# Mutating a minibinder against an archaeal 8-oxo-dGTP diphosphatase

Target, an archaeal 8-oxo-dGTP diphosphatase: MKDHAVMMIRDDTGRILFIQRSMKKSTLPGAWSFPSGTVEEGEDVLLTAVRESMEELGVDVSPERVLSTLDLDEFSVRLHFILCSLVNGEPVIGEPDEIDAIDWMSMEDFFEKFSDDNIGHGLIWLRKNPDVWADLGIDNLK

Starting binder: MKKEERLRKLFKELFKVQIKKFKKEASPEESEEIVKEVKDFFKKGPSNEEMRKLLKKFFRLRKKIRR

Here is the predicted structure of the unmutated complex.
């Protein structure tokens, strides 16, 4: 079972950062998802969020809490959905073989715009579990 | 302030993890050199930007060693 940090990066307007998987990917090419990365040995999942945001997107984030976890048994992966505040930098595509596009949207706008055919497994689950994210909008920024 | 303070603490924890993993992966000579570099670095009271730059150096060095 591999642990993945799934970074739900929130800006100062309450929007969340989404990425589009490269069309070169063997799984879910072109699908929208959150930036994520594998937790390394000896690394806490919150530290993974900091490291991966720096490596893949060139930004500094402050992880606030783990909102939930999801086991994807078919892939032997545990997703940790981590609410992160953007602290410094503007996202750039640091790994163009992995990411085709990035965009900021509220969770509500994102789910209105994209069907399950176009999003990753974690996002499909989140659409069905709105209690995990329903209070992340601008009125709930702290 | 609170977010930047938390980030600074997390950078320091990430340094600890990166150094520990580097020591497992590198030669004794490389490990001794990096430990000295980090000690000298923190004596200067580094900014978050300076810490970020050194962390990125660790990421690159470890990538090179691992392959």
């Amino acid at each position: 079972m591999k642990d993945h940090a799934v970074m739900m990066i929130r800006d100062d307007t309450g929007r969340i950062l989404f990425i589009q998987r490269s069309m070169k990917k063997s799984t879910l090419p072109g699908a929208w998802s959150f930036p994520s990365g594998t937790v390394e040995e000896g690394e806490d999942v919150l530290l993974t969020a900091v490291r991966e945001s720096m490596e893949e997107l060139g930004v500094d984030v402050s992880p606030e809490r783990v909102l939930s976890t999801l086991d994807l048994d078919e892939f032997s992966v545990r997703l940790h959905f981590i609410l992160c505040s953007l602290v410094n930098g503007e996202p750039v595509i640091g790994e163009p073989d992995e990411i085709d596009a990035i965009d900021w949207m509220s969770m509500e706008d994102f789910f209105e715009k994209f069907s399950d055919d176009n999003i990753g497994h974690g996002l499909i689950w989140l659409r069905k579990n709105p209690d995990v994210w329903a209070d992340l909008g601008i009125d709930n920024l702290k | 302030m609170k977010k930047e303070e938390r980030l600074r603490k997390l950078f320091k924890e990430l340094f600890k993890v990166q150094i520990k993993k580097f020591k497992k992966e590198a030669s004794p000579e490389e490990s001794e050199e990096i430990v000295k570099e980090v000690k000298d670095f923190f004596k200067k009271g580094p900014s978050n930007e300076e810490m970020r730059k050194l962390l990125k150096k660790f990421f690159r060095l470890r990538k090179k060693i691992r392959r």

Nothing here is measured in an assay; every structure and every effect on binding is a model's prediction.

## 1. Glu4 to Tyr and Leu7 to Arg

Substituting binder Glu4 to Tyr and Leu7 to Arg reduces predicted affinity for the target. In helix 1, Leu7 rests against target Asp60 and Val87, whereas Arg7 makes a salt bridge to Asp60 and a hydrogen bond to the backbone of target Val61. Tyr4 loses the faint contact Glu4 has with target Val87. Binder Lys3, Arg6 and Phe11 also lose contacts, so the new polar bonds may not repay the disturbance around them. The starting design remains the incumbent.

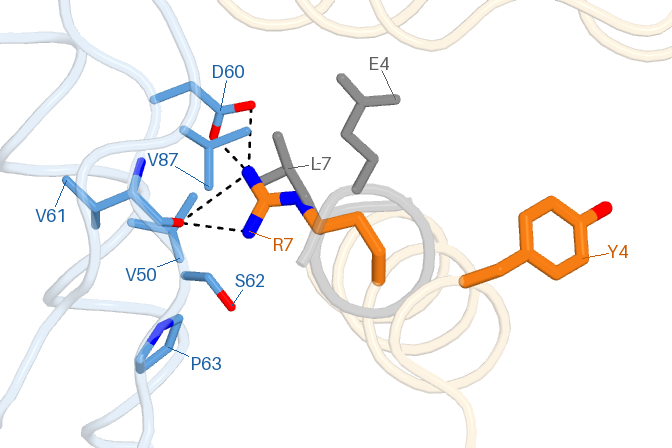
Leu7 to Arg and Glu4 to Tyr, with old side chains gray, new ones orange, and target residues, including Asp60, Val61 and Val87, blue. The close-ups each come from a single predicted structure, whose polar contacts are dashed; some don't hold up in repeat predictions, and the text doesn't count them.

## 2. Lys56 to Ile

Lys56 to Ile is expected to improve binding. Lys56, in binder helix 3, lies against target Met54, which Ile56 only grazes, while binder Leu14 gains contact with target Val50. An uncharged, branched side chain may let the helices settle better on this hydrophobic patch, though the contact at position 56 does not itself explain the gain. This candidate becomes the incumbent, carrying Ile56 forward.

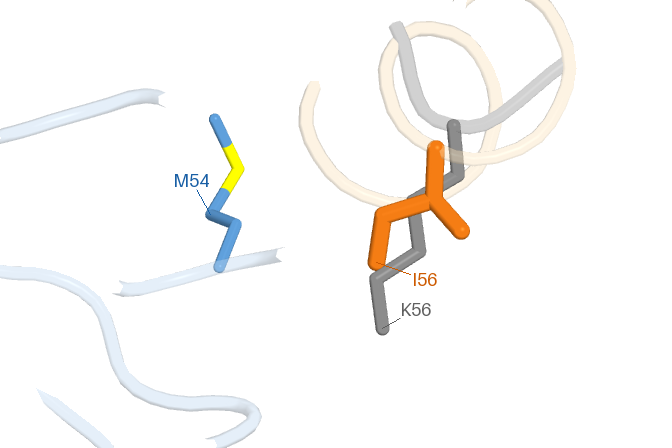
Lys56 to Ile beside target Met54.

## 3. Phe11 to Gln

Note re Phe11 to Gln: weakens predicted affinity for the target. The Phe11 ring, on helix 1, covers target Val50 and Met54; Gln11 only brushes target Val50 and Asp60. Binder Lys3 and Arg6 gain hydrogen bonds to target Ser62, but in this candidate the glutamine seems to give up hydrophobic packing without a firm contact of its own in return. The incumbent stays.

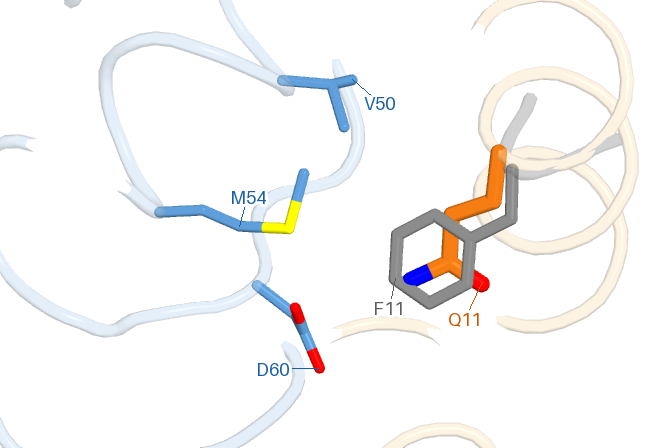
Phe11 to Gln with target Val50, Met54 and Asp60.

## 4. Phe11 to Gln and Arg60 to Lys

Phe11 to Gln with Arg60 to Lys, compared with the incumbent, is predicted to reduce affinity for the target. Gln11 again trades packing against target Val50 and Met54 for marginal contacts. Binder position 60, in helix 3, has no lasting contact with the target as either Arg or Lys, and this charge-preserving swap offers no evident rescue. Neither mutation is kept.

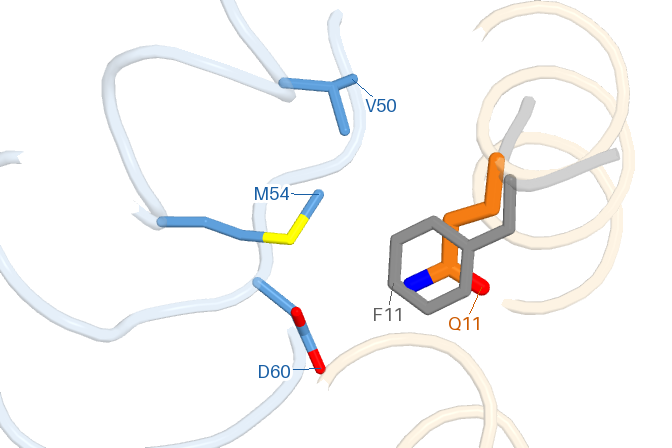
Phe11 to Gln near target Val50, Met54 and Asp60.

## 5. Glu13 to Arg and Phe59 to Val

The model suggests that Glu13 to Arg with Phe59 to Val leaves affinity for the target far lower than before. In the incumbent, Glu13 of helix 1 touches target Leu47, and Phe59 of helix 3 spans target Arg51, Met54 and Glu55. The candidate cannot be placed reliably, so its contacts are unknown. Valine may be too small to replace the ring, but the charge reversal at position 13 could also matter. Both are dropped.

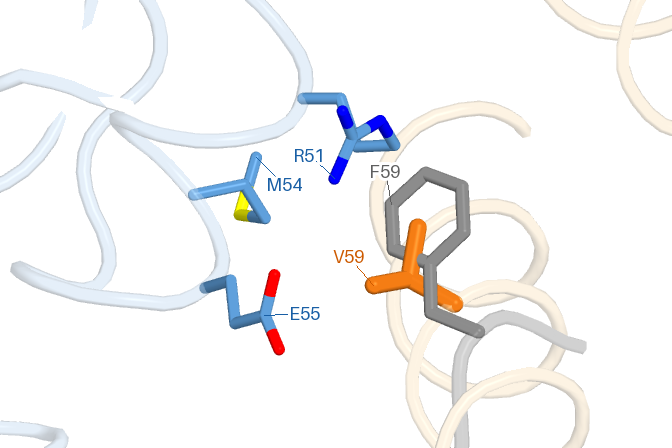
Phe59 to Val with target Arg51, Met54 and Glu55.

## 6. Lys9 to Glu and Phe11 to Gln

The Lys9 to Glu and Phe11 to Gln substitutions greatly reduce predicted affinity for the target. Position 9 of helix 1 makes no stable target contact before or after, and Gln11 only skims target Met54 and Asp60. Binder Leu14 loses target Val50, and binder Arg66 loses its salt bridge to target Glu40. The drop exceeds that for Gln11 alone, perhaps because added negative charge suits this acidic site poorly. The incumbent holds.

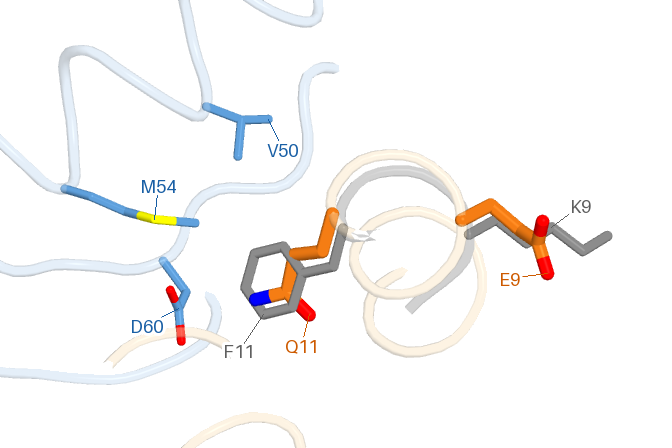
Phe11 to Gln and Lys9 to Glu, with target Val50, Met54 and Asp60.

## 7. Arg8 to Asn and Asn48 to Leu

Arg8 to Asn with Asn48 to Leu is expected to leave binding about as is. Neither original residue, in helices 1 and 3 respectively, engages the target consistently, and nor does Asn8. Leu48 just reaches target Asn88, while binder Glu4 slips off target Val87. These look like minor changes at the rim, and neither mutation is carried forward.

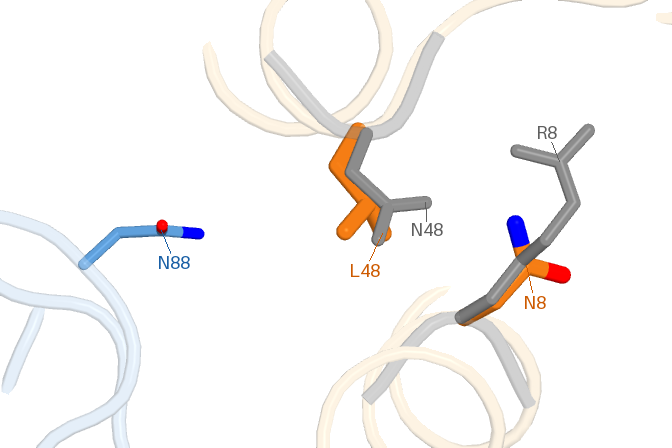
Asn48 to Leu and Arg8 to Asn, with target Asn88.

## 8. Phe11 to Gln and Val35 to Ala

Note re Phe11 to Gln with Val35 to Ala: weakens modelled affinity for the target. Gln11 makes only glancing contact with target Val50 and Asp60, and binder Leu14 comes away from target Leu47 and Val50. Position 35, in helix 2, has no regular target partner as Val or Ala, so any effect of shrinking it is probably indirect. The incumbent is unchanged.

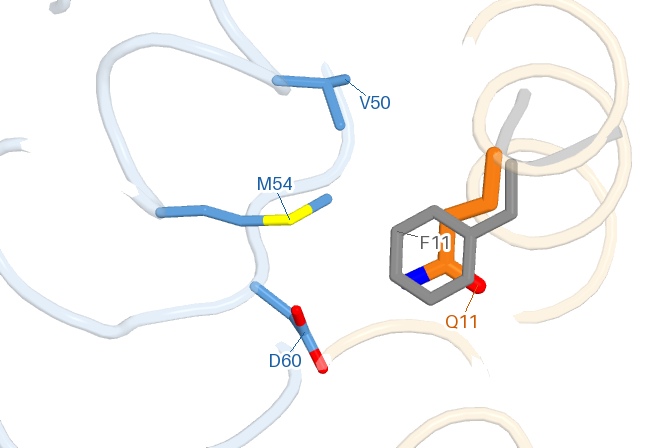
Phe11 to Gln alongside target Val50, Met54 and Asp60.

## 9. Leu14 to Met and Lys63 to Glu

Leu14 to Met with Lys63 to Glu, compared with the incumbent, is predicted to reduce affinity sharply. Leu14, in helix 1, nestles among target Leu47, Val50 and Arg51, and Lys63, in helix 3, lightly touches target Glu55 and Glu95. No trustworthy bound arrangement emerges for the candidate. Flexible methionine may fit less well than leucine, or Glu63 may repel the target glutamates; the two effects cannot be separated. Neither mutation is kept.

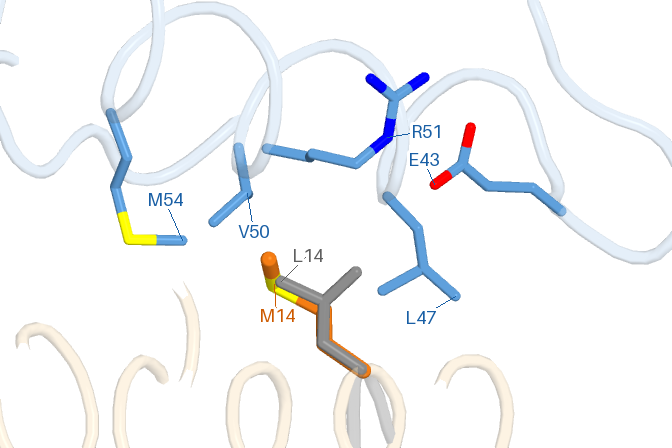
Leu14 to Met, superimposed on the incumbent's pose, with target residues including Leu47, Val50 and Arg51.

## 10. Phe11 to Met and Phe59 to Asp

The model suggests that Phe11 to Met with Phe59 to Asp leaves affinity lower than before. Met11 keeps only a light touch on target Val50 and Met54. Asp59 replaces the ring lying across target Arg51, Met54 and Glu55 with a negative charge close to target Glu40 and Glu55. Thinner packing and charge repulsion are both plausible costs. The incumbent stands.

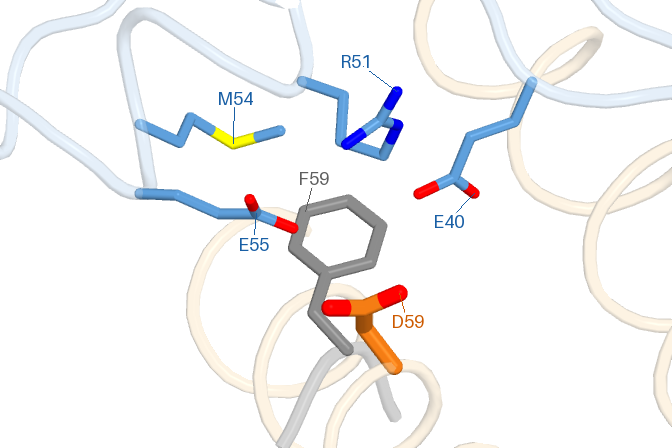
Phe59 to Asp with target Glu40, Arg51, Met54 and Glu55.

## 11. Glu4 to Lys

The Glu4 to Lys substitution is roughly neutral with respect to predicted affinity. Glu4, early in helix 1, leans on target Val87, which Lys4 hardly reaches, and binder Arg6 gains a hydrogen bond to target Ser62. This edge position appears to tolerate either charge. The incumbent retains Glu4.

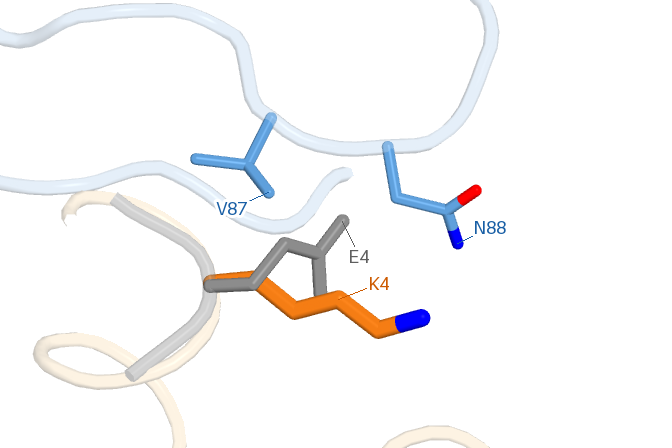
Glu4 to Lys beside target Val87 and Asn88.

## 12. Glu4 to His and Arg52 to Asn

Glu4 to His with Arg52 to Asn is expected to weaken binding greatly. His4 preserves the contact with target Val87. In helix 3, Asn52 still meets target Met54, but offers target Asp60 only a hydrogen bond where Arg52 supplies packing and a salt bridge. Binder Leu14 also loses target Val50. The missing charge pair is the likeliest cause, although no candidate isolates it. Both mutations are discarded.

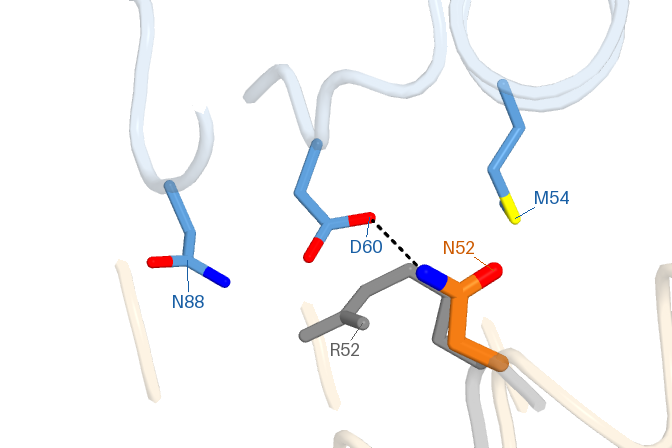
Arg52 to Asn with target Met54, Asp60 and Asn88.

## 13. Arg6 to Asp and Leu55 to Arg

Note re Arg6 to Asp with Leu55 to Arg: severely weakens predicted affinity. Arg6, in helix 1, hydrogen-bonds to the backbone of target Pro63 and forms a salt bridge with target Glu64; Leu55, in helix 3, sits at the fringe of target Met54. The model finds no dependable placement for the candidate. Asp6 would presumably face a like charge, and Arg55 would bring a charge to a hydrophobic patch. The incumbent stays.

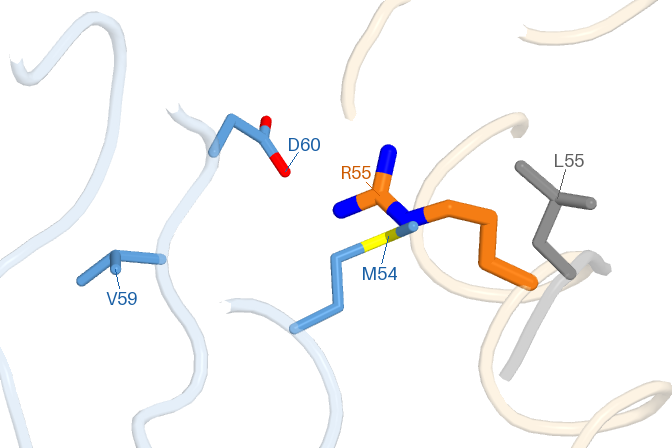
Leu55 to Arg, overlaid on the incumbent's pose, with target Met54, Val59 and Asp60.

## 14. Lys39 to Glu

Lys39 to Glu, compared with the incumbent, is predicted to roughly preserve affinity for the target. This helix 2 position forms no persistent target contact with either side chain, which probably explains why a charge reversal matters so little. The mutation is not adopted.

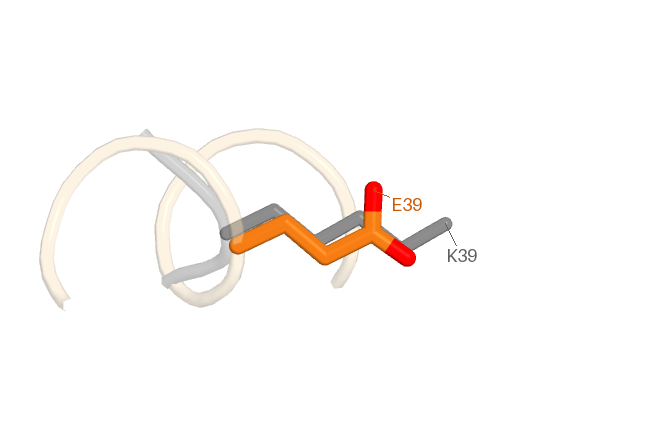
Lys39 to Glu, with no target residue near enough to draw.

## 15. Arg6 to Tyr and Lys63 to Tyr

The model suggests that Arg6 to Tyr with Lys63 to Tyr leaves affinity much lower than before. Both remove positive charge near target acids: Arg6 pairs with target Glu64, and Lys63 borders target Glu55 and Glu95. The candidate's position is too uncertain to read contacts from. Tyrosine cannot replace a salt bridge, so lost electrostatic attraction is a reasonable inference. Neither mutation is kept.

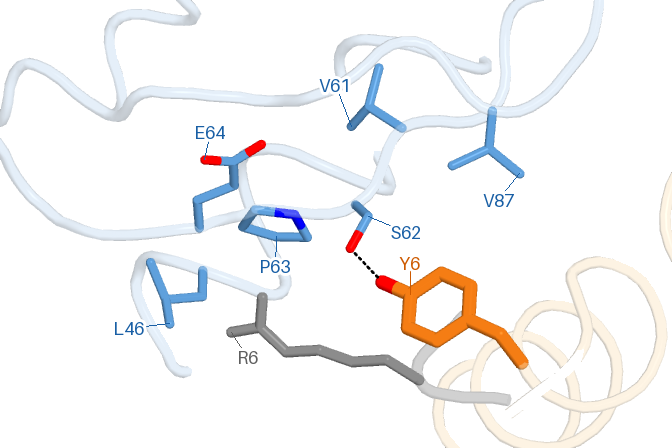
Arg6 to Tyr with target residues including Ser62, Pro63 and Glu64.

## 16. Phe11 to Gln and Glu30 to Ile

The Phe11 to Gln and Glu30 to Ile substitutions enhance predicted affinity for the target. Gln11 lacks the ring's packing with target Val50, but here it sits against target Met54 and hydrogen-bonds to target Asp60. Binder Lys3 and Arg6 gain hydrogen bonds to target Ser62, and binder Arg52 gains one to the backbone of target Gly58, while binder Glu4 leaves target Val87.

Position 30, in helix 2, has no sustained target contact as Glu or Ile. Yet Gln11 alone is unfavorable and already brings the Ser62 bonds, so Ile30 matters in this pairing. It may adjust the helical bundle or help by removing negative charge; the contacts do not say. This candidate becomes the incumbent, with Gln11 and Ile30 joining Ile56.

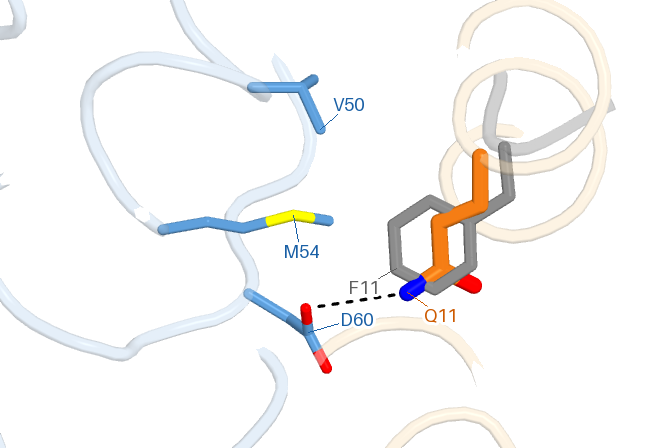
Phe11 to Gln with target Val50, Met54 and Asp60.

## 17. Leu14 to Tyr and Phe59 to Tyr

Leu14 to Tyr with Phe59 to Tyr is expected to weaken binding drastically. Leu14 contacts target Leu47, Val50 and Arg51, and Phe59 continues along the same target helix over Arg51, Met54 and Glu55. The candidate yields no credible binding geometry. Larger, hydroxyl-bearing side chains may crowd this surface, with either or both responsible. The incumbent holds.

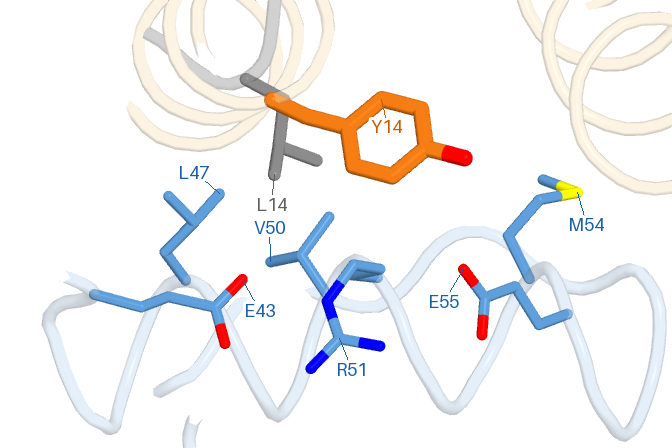
Leu14 to Tyr with target residues including Leu47, Val50, Arg51 and Met54.

## 18. Gln18 to Leu

Note re Gln18 to Leu: weakens computed affinity for the target. Neither side chain at this helix 1 position holds a target contact, so the effect appears indirect. Binder Lys21 loses its hydrogen bond to the backbone of target Glu41 and ends up near the like charge of target Arg51. Binder Arg52 and Ile56 also lose packing with target Val59 and Met54, respectively. Gln18 stays.

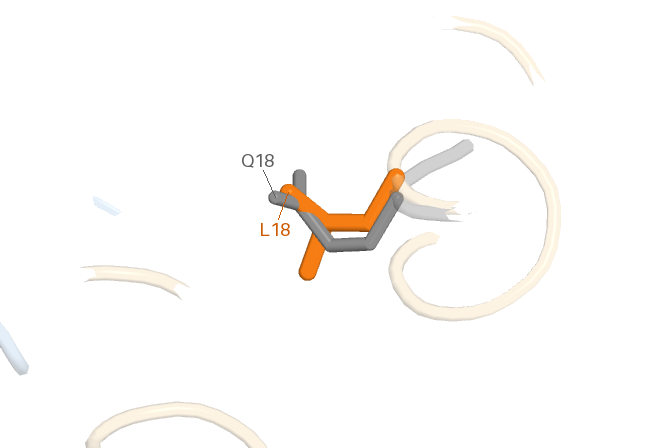
Gln18 to Leu, with no target residue within drawing range.

## 19. Gly45 to Glu

Gly45 to Glu, compared with the incumbent, is predicted to leave affinity about the same. The residue lies in a binder loop with no steady partner on the target before or after, and the loop seems to accommodate the added side chain. The incumbent keeps Gly45.

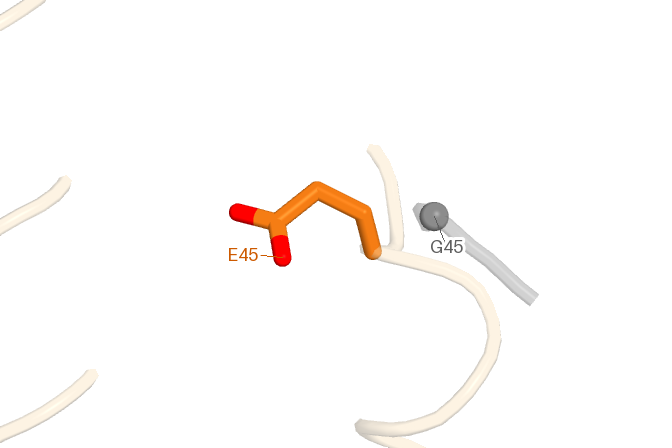
Gly45 to Glu, with no target residue close enough to show.

## The resulting design

The best design overall is candidate 16, which carries Phe11 to Gln, Glu30 to Ile and Lys56 to Ile. It is predicted to bind far better than the starting design, and its interface is modelled with confidence.

Final binder: MKKEERLRKLQKELFKVQIKKFKKEASPEISEEIVKEVKDFFKKGPSNEEMRKLLIKFFRLRKKIRR

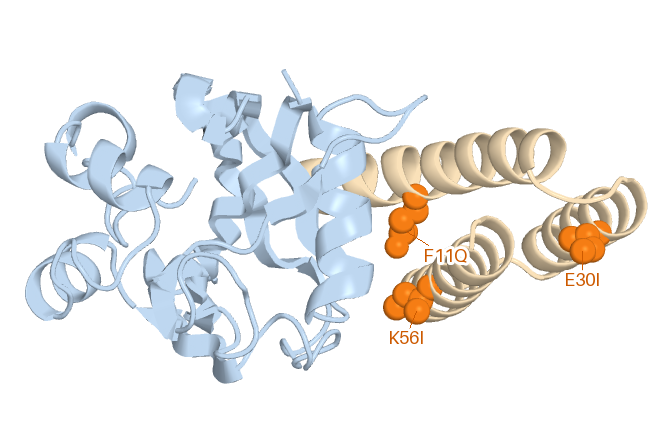
The whole final complex, with the target pale blue, the binder pale orange, and side chains that differ from the start as orange spheres.

## What this target wants from a binder

The predictions favor hydrophobic cover for the target helix bearing Leu47, Val50 and Met54. Binder Leu10 and Leu14 supply it from helix 1, and Leu55, Ile56 and Phe59 from helix 3, with Leu7 extending it to target Val87. Ile over Lys at position 56 is supported by a single mutation. Every candidate altering Leu7, Leu14, Leu55 or Phe59 fares worse, though each carries a second mutation.

Around that patch, the predictions favor long, positive side chains facing target acids: binder Arg52 with target Asp60, binder Arg6 with target Glu64, and binder Lys21, Lys24 and Arg62 with the target's Glu40 and Glu41 loop. Binder position 11 appears to need either a well-packed phenylalanine or a glutamine that hydrogen-bonds to target Asp60, seen here only alongside Ile30.

The predictions argue against adding negative charge opposite those acids, removing the arginines that pair with them, or resizing the central hydrophobic residues. Binder positions 4, 8, 39, 45 and 48 tolerate some change, but absence from the interface is no guarantee of freedom: Leu at position 18 lowers predicted affinity, and the residue at position 30 decides whether the Gln11 design gains or loses.